# A nanobody against a DUF302 domain-containing protein

The target is a DUF302 domain-containing protein from Chitinophaga, or possibly one domain of it, and the binder is a nanobody (VHH).

Target sequence: MKTDKINTVIDQPFEQVLTAARKAIVNNGFLLLHEINPQAILASHQIVIGPIRQLLFFHPAYMQQLLQADPNAVIEVPLKLVLREVDDHSTAVTYSDPVLQLQDYSGLETLGSELSQRVTALLKELL

Starting design: QVQLQESGGGLVQPGGSLRLSCAASGFTFSRSTMYWVRQAPEKGLEWVSTISSSGEDKYYKDSVKGRFTVSRDNAKNTLYLQMNSLKPEDAAQYYCAKLPPGTFGMLIGNPNLVYRGQGTQVTVSS

This is the structural model for those sequences.
């Protein structure tokens, strides 16, 4: 079974990786559009979990390219990183590979490759 | 090994205040998410509050929100719970807690997934 999900574990605590991820998103040409905090949401419903954060990011220029090529691909964006504490010194980072997310859409192969390269560069800043 | 020691409990009238402390050792406290939990007679372990390793994120059980404040001093390896406006339903044995590595930290219903100390008793008499 092929999956478009990539998992990596960074040998840094959750809050350090979260801070670095926010900076790396902006440094690599994205806008950080929204954060979803499942820990906070579940706590408000009396469910206790460890730290987890979802970072949603994209850019208007990429949205313009996507809409010009195949508007049906809007469901695949914004891009998302999911950060999850593994323990006191390590953090899991999960994301979908934009190449695989966009491969079934007409005219988006080049955009998918460019986005994948930028996400890879972003992740290098977290290491 | 993880060691946690709670203190500061006692007997208080409704509306009173207590400040609990938790001395931590045997792990890197400043990198750990910490929890307060409590257990009343004939009840299971109940989550009270969560604080992130830096102290920037704090979460509370609805029934204590606005009355309890969690805090930490990473230089002293100490976790605190300031409890104001105490009610009879707050009476319980209070524990500071840490989740084991690699668990999706569901505290309710599975106490074996929690490192905790001996606890400190809070009694609210009416």
């Amino acid at each position: 079974m092929k999956t478009d999900k990539i998992n990596t574990v960074i040998d840094q605590p959750f809050e350090q990786v979260l801070t670095a991820a926010r900076k790396a998103i902006v440094n690599n040409g994205f806008l950080l559009l929204h954060e979803i905090n499942p820990q906070a949401i579940l706590a408000s419903h009396q469910i206790v979990i460890g730290p987890i954060r979802q970072l949603l990011f994209f850019h208007p220029a990429y949205m313009q390219q996507l809409l010009q090529a195949d508007p049906n691909a809007v469901i695949e964006v914004p891009l998302k990183l999911v950060l999850r504490e593994v323990d006191d010194h390590s953090t899991a980072v999960t994301y979908s590979d934009p190449v695989l997310q966009l491969q079934d859409y007409s005219g988006l192969e080049t955009l998918g490759s460019e986005l994948s390269q930028r996400v890879t560069a972003l992740l290098k800043e977290l290491l | 090994q993880v060691q946690l020691q709670e203190s500061g409990g006692g007997l208080v009238q409704p509306g009173g205040s207590l400040r609990l402390s938790c001395a931590a050792s045997g792990f890197t406290f400043s990198r750990s998410t910490m929890y307060w939990v409590r257990q009343a007679p004939e009840k299971g372990l109940e989550w009270v509050s969560t604080i992130s390793s830096s102290g920037e994120d704090k979460y509370y059980k609805d029934s204590v929100k606005g009355r309890f404040t969690v805090s930490r001093d990473n230089a002293k390896n100490t976790l605190y719970l300031q409890m104001n406006s105490l009610k009879p339903e707050d009476a319980a044995q209070y524990y500071c807690a840490k989740l084991p590595p690699g668990t999706f930290g569901m505290l309710i219903g599975n106490p074996n997934l929690v490192y905790r100390g001996q606890g400190t008793q809070v009694t609210v008499s009416s």

Residues are numbered sequentially along each chain, not by an antibody scheme. All structures and outcomes here come from computed models and comparisons between them, not from measurement.

The starting design engages the target with all three CDRs. In CDR2, Ser52, Ser53 and Ser54 hydrogen-bond to the target's helical Glu15, while Glu56 and Asp57 bring like charges near it. Binder Asp57 also forms a salt bridge with target Arg53, and binder Tyr59 lies against another helix. Target Asp88 meets the binder's Arg31, Ser32 and Lys98. The target loop from Gln46 to Ile49 provides a largely nonpolar seat for the binder's Tyr35, framework Trp47, and CDR3 residues Phe104, Met106 and Leu107.

Each trial makes one mutation in the template, meaning the best design so far.

## Trial 1: S32T

In a word, the prediction for S32T is neutral. Ser32 in CDR1 hydrogen-bonds to target Asp88, whereas threonine, despite keeping a hydroxyl, only grazes it. The bond seems to contribute little, and the template keeps serine.

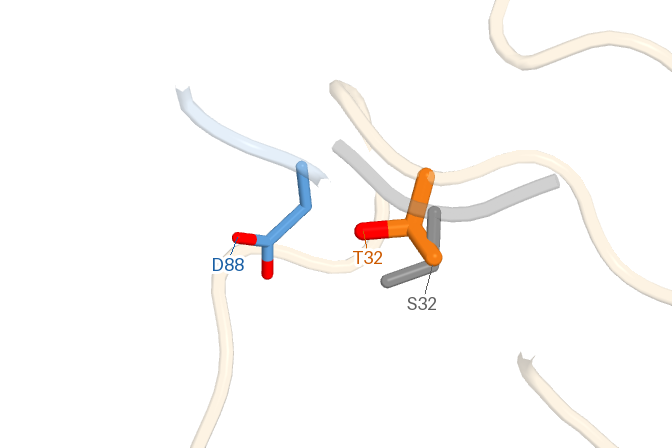
S32T beside target Asp88, with the old side chain in gray, the new one in orange and the target in blue. In every panel, a dashed line is a polar contact in that particular model; only those that persist from model to model count as bonds in the text.

## Trial 2: S32N

When S32N goes into the binder, predicted affinity for the target holds. Asparagine also gives up the hydrogen bond to target Asp88. Elsewhere, binder Phe104 gains contact with target Ile52, and binder Leu107 loses contact with target Val48. Position 32 appears to tolerate small polar residues, and the template is unchanged.

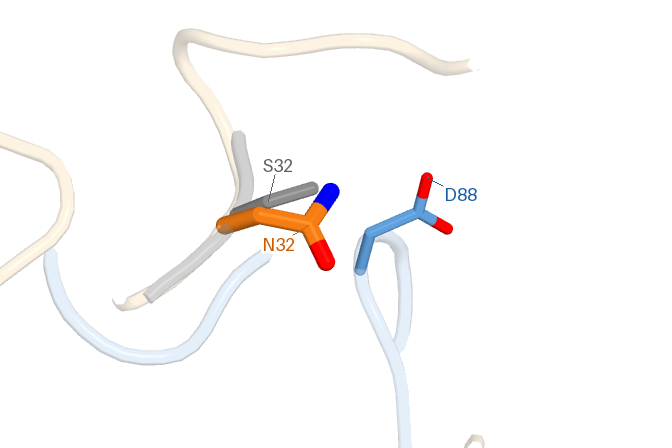
S32N shown with target Asp88.

## Trial 3: Y35R

Predicted affinity after Y35R stands below that of the template. Tyr35 in CDR1 rests against target Val48, but the arginine variant cannot be placed reliably, so its contacts are unknown. A flexible, charged side chain is probably a poor substitute for a ring beside valine. Tyrosine stays.

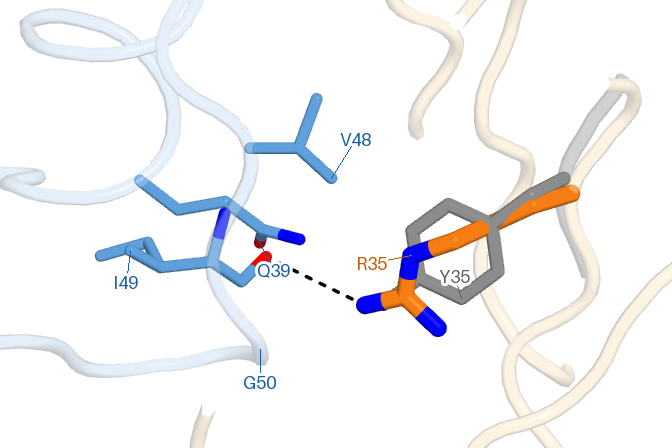
Y35R with target Gln39, Val48, Ile49 and Gly50.

## Trial 4: L99R

The one-word verdict on L99R, as modelled, is better. Leu99 in CDR3 hardly reaches target Gly50, whereas the longer, positive arginine forms a salt bridge with Glu85 on a target strand.

The loop's other contacts change too. Binder Phe104 gains a backbone-to-backbone hydrogen bond with target Gly50 and settles against target Pro51 and Ile52, while binder Gly102 loses its backbone bond to target Val86. The benefit may come from the charge pair, the reseated loop or both. L99R joins the template.

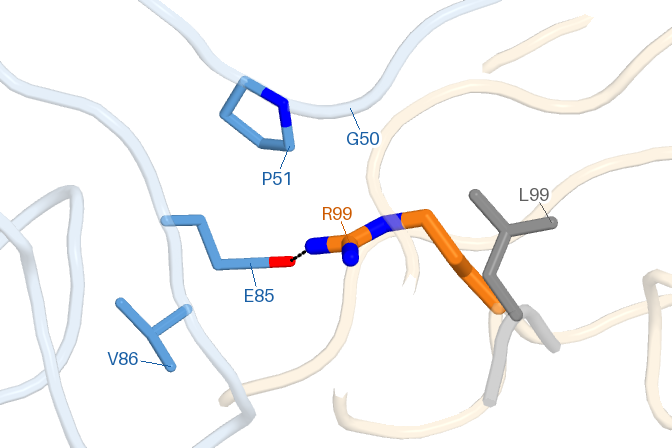
L99R with target Gly50, Pro51, Glu85 and Val86.

## Trial 5: S53D

With S53D in the binder, computed affinity falls sharply. Ser53 in CDR2 hydrogen-bonds to target Glu15, and the aspartate variant has no dependable modelled position. Replacing a hydrogen-bond donor with a carboxylate plausibly repels Glu15, which already has acidic binder residues nearby. The mutation is dropped.

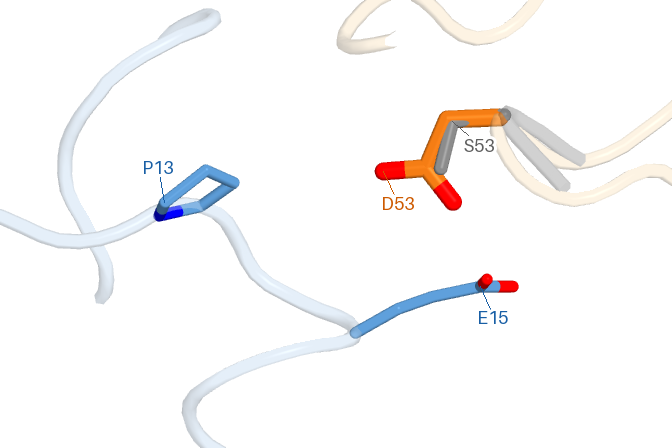
S53D with target Pro13 and Glu15.

## Trial 6: S52I

Expected affinity after S52I stands far below the template's. In this template, binder Ser52 makes only glancing contact with target Glu15, so a lost contact does not readily explain the drop. The variant's placement is uncertain, but a bulky, branched side chain may crowd the interface or distort CDR2. Ser52 is retained.

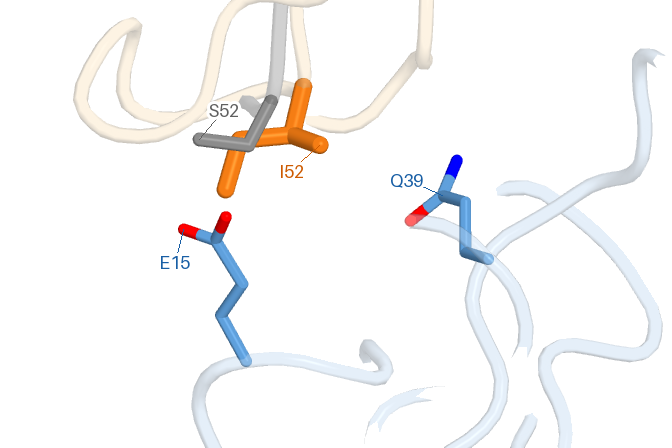
S52I with target Glu15 and Gln39.

## Trial 7: R31K

Summed up in a word, the computed effect of R31K is neutral. Arg31 in CDR1 leans on Pro13 in a target loop, and lysine does the same. Either residue can presumably offer its aliphatic stem to the proline ring. The template keeps arginine.

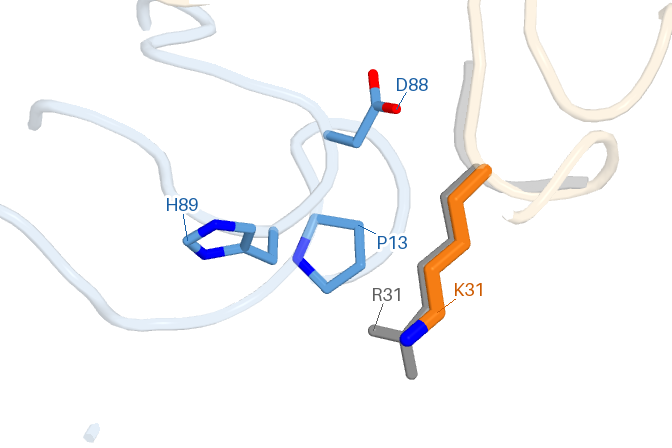
R31K with target Pro13, Asp88 and His89.

## Trial 8: Y59F

When Y59F is introduced, predicted affinity falls. Tyr59 in CDR2 covers the target's helical Gln39, Ala40 and Ala43 and hydrogen-bonds to target Asn37. Phenylalanine preserves the packing but loses the bond. Since the two side chains differ only by a hydroxyl, that bond is the likely source of tyrosine's advantage. Tyr59 remains.

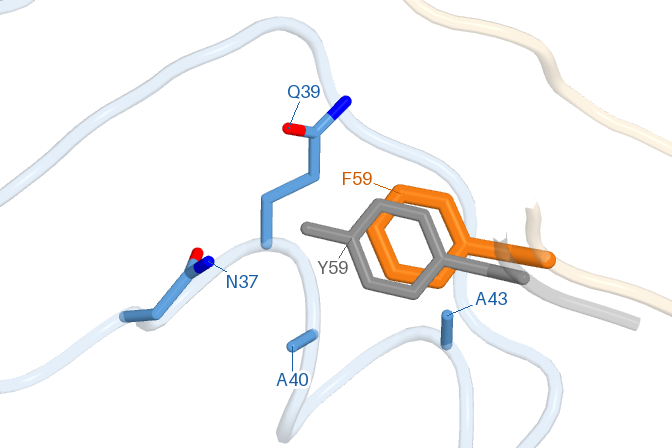
Y59F with target Asn37, Gln39, Ala40 and Ala43.

## Trial 9: S54K

Modelled affinity after S54K lies below that of the template. Binder Ser54 hydrogen-bonds to target Glu15 through both backbone and side chain. Lysine keeps the backbone bond but merely lies against the glutamate, without a salt bridge. A well-placed hydroxyl seems worth more here than a nearby opposite charge, and serine is kept.

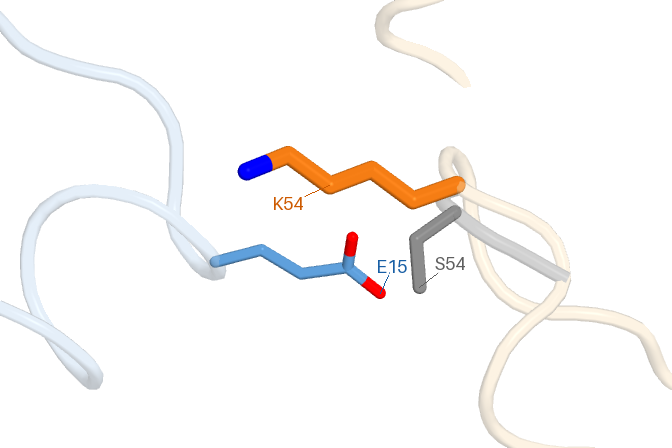
S54K with target Glu15.

## Trial 10: S53K

In short, S53K is predicted to be far worse. It removes the binder hydroxyl that bonds to target Glu15, and no trustworthy arrangement emerges for the lysine variant. Both charges have now fared badly at this position, which suggests that size or the missing hydroxyl matters more than the sign of the charge. The template stands.

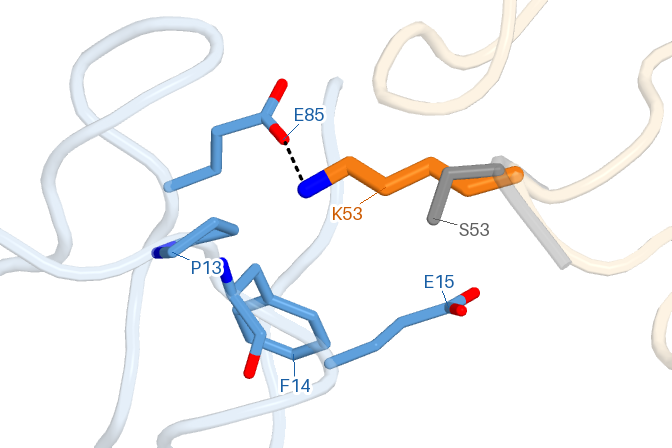
S53K with target Pro13, Phe14, Glu15 and Glu85.

## Trial 11: Y35I

Putting Y35I into the binder lowers expected affinity steeply. The ring that meets target Val48 is gone, and the model cannot say with confidence where isoleucine sits. Alongside Y35R, this implies that the site depends on tyrosine's shape, reach or hydroxyl, and that hydrophobicity alone is insufficient. The mutation is set aside.

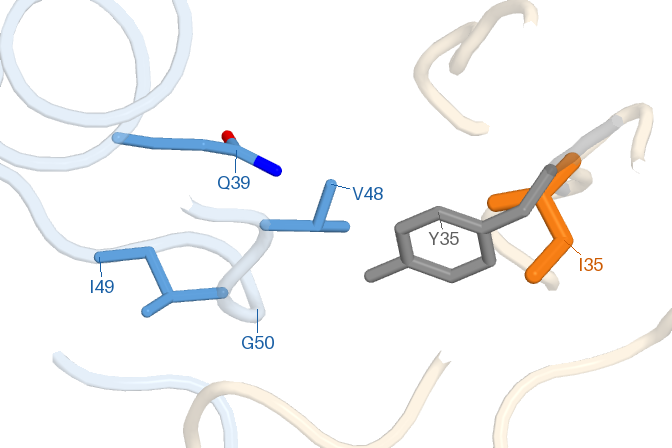
Y35I with target Gln39, Val48, Ile49 and Gly50.

## Trial 12: S53R

Computed affinity after S53R stands far below the template's. Arginine could in principle pair with target Glu15 in place of the serine hydrogen bond, but the variant yields no reliable bound structure. As with lysine, a long side chain may not fit where serine sits. Binder Ser53 stays.

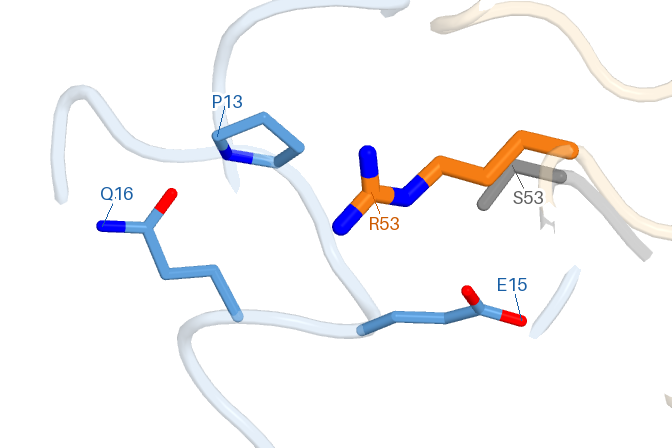
S53R with target Pro13, Glu15 and Gln16.

## Trial 13: S53P

The prediction for S53P, in a word, is worse. Proline still touches target Glu15 but cannot donate the hydrogen bond that serine provides. The penalty is smaller than for the charged replacements, perhaps because a compact, neutral residue is easier to accommodate. The template is unaltered.

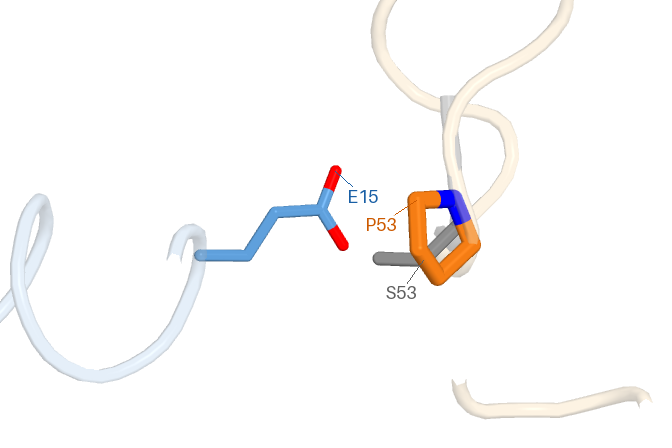
S53P with target Glu15.

## Trial 14: G105I

When G105I enters the binder, predicted affinity rises. Gly105 in CDR3, having no side chain, only brushes target Val48 and Ile49. Isoleucine packs directly against Ile49, and burying these two nonpolar surfaces together probably accounts for the gain. G105I is carried forward with L99R.

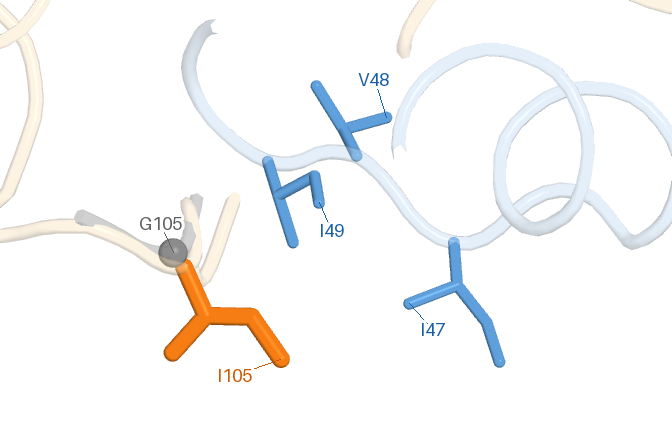
G105I with target Ile47, Val48 and Ile49.

## Trial 15: R31Y

Modelled affinity after R31Y stands above that of the template. Binder Arg31 here contacts target Pro13 and Asp88; tyrosine keeps both and adds target His89, although binder Thr33 loses contact with target Pro51. Given that lysine is neutral at this position, a broad ring may span the two target loops better than a flexible cation does. R31Y is adopted.

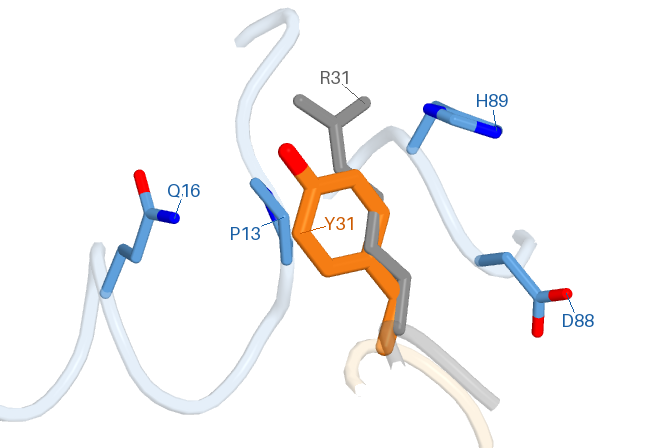
R31Y with target Pro13, Gln16, Asp88 and His89.

## The design with R31Y, L99R and G105I

The best design overall carries these three mutations and is predicted to bind far better than the starting design, with moderate confidence in its modelled interface.

Final design: QVQLQESGGGLVQPGGSLRLSCAASGFTFSYSTMYWVRQAPEKGLEWVSTISSSGEDKYYKDSVKGRFTVSRDNAKNTLYLQMNSLKPEDAAQYYCAKRPPGTFIMLIGNPNLVYRGQGTQVTVSS

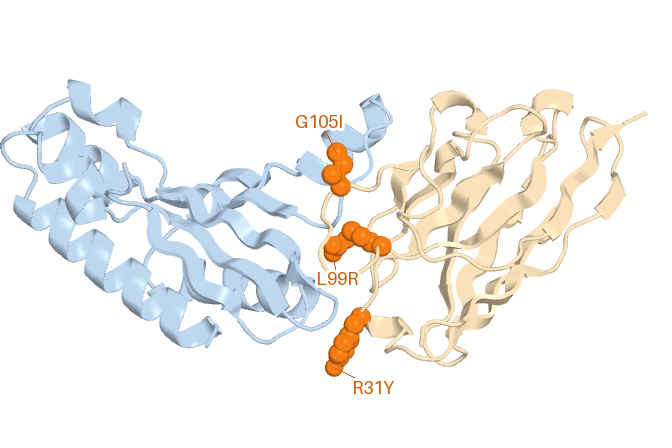
The whole final complex, with the target in pale blue, the binder in pale orange and the side chains changed by R31Y, L99R and G105I as orange spheres.

## What the target wants from a binder

Around target Glu15, the predictions favor small hydrogen-bond donors: serine at binder positions 52, 53 and 54. Every replacement tried there lowers predicted affinity, even the positive residues that look complementary to glutamate.

Along the target stretch from Val48 to Ile52, they favor nonpolar packing supported by hydrogen bonds to the target backbone. In the final model, binder Tyr35, Phe104 and Met106 supply both, and Ile105 adds packing, though positions 104 and 106 are untested by mutation. They also favor arginine at binder position 99 to reach target Glu85, tyrosine at 59 to cover the helix and bond to target Asn37, and tyrosine at 31 to meet target Pro13, Asp88 and His89. Binder position 32 accepts each small polar residue tried.

On these predictions, the changes to avoid are adding bulk, charge or proline to the CDR2 serines, exchanging binder Tyr35 for a charged or aliphatic residue, and removing the hydroxyl from binder Tyr59.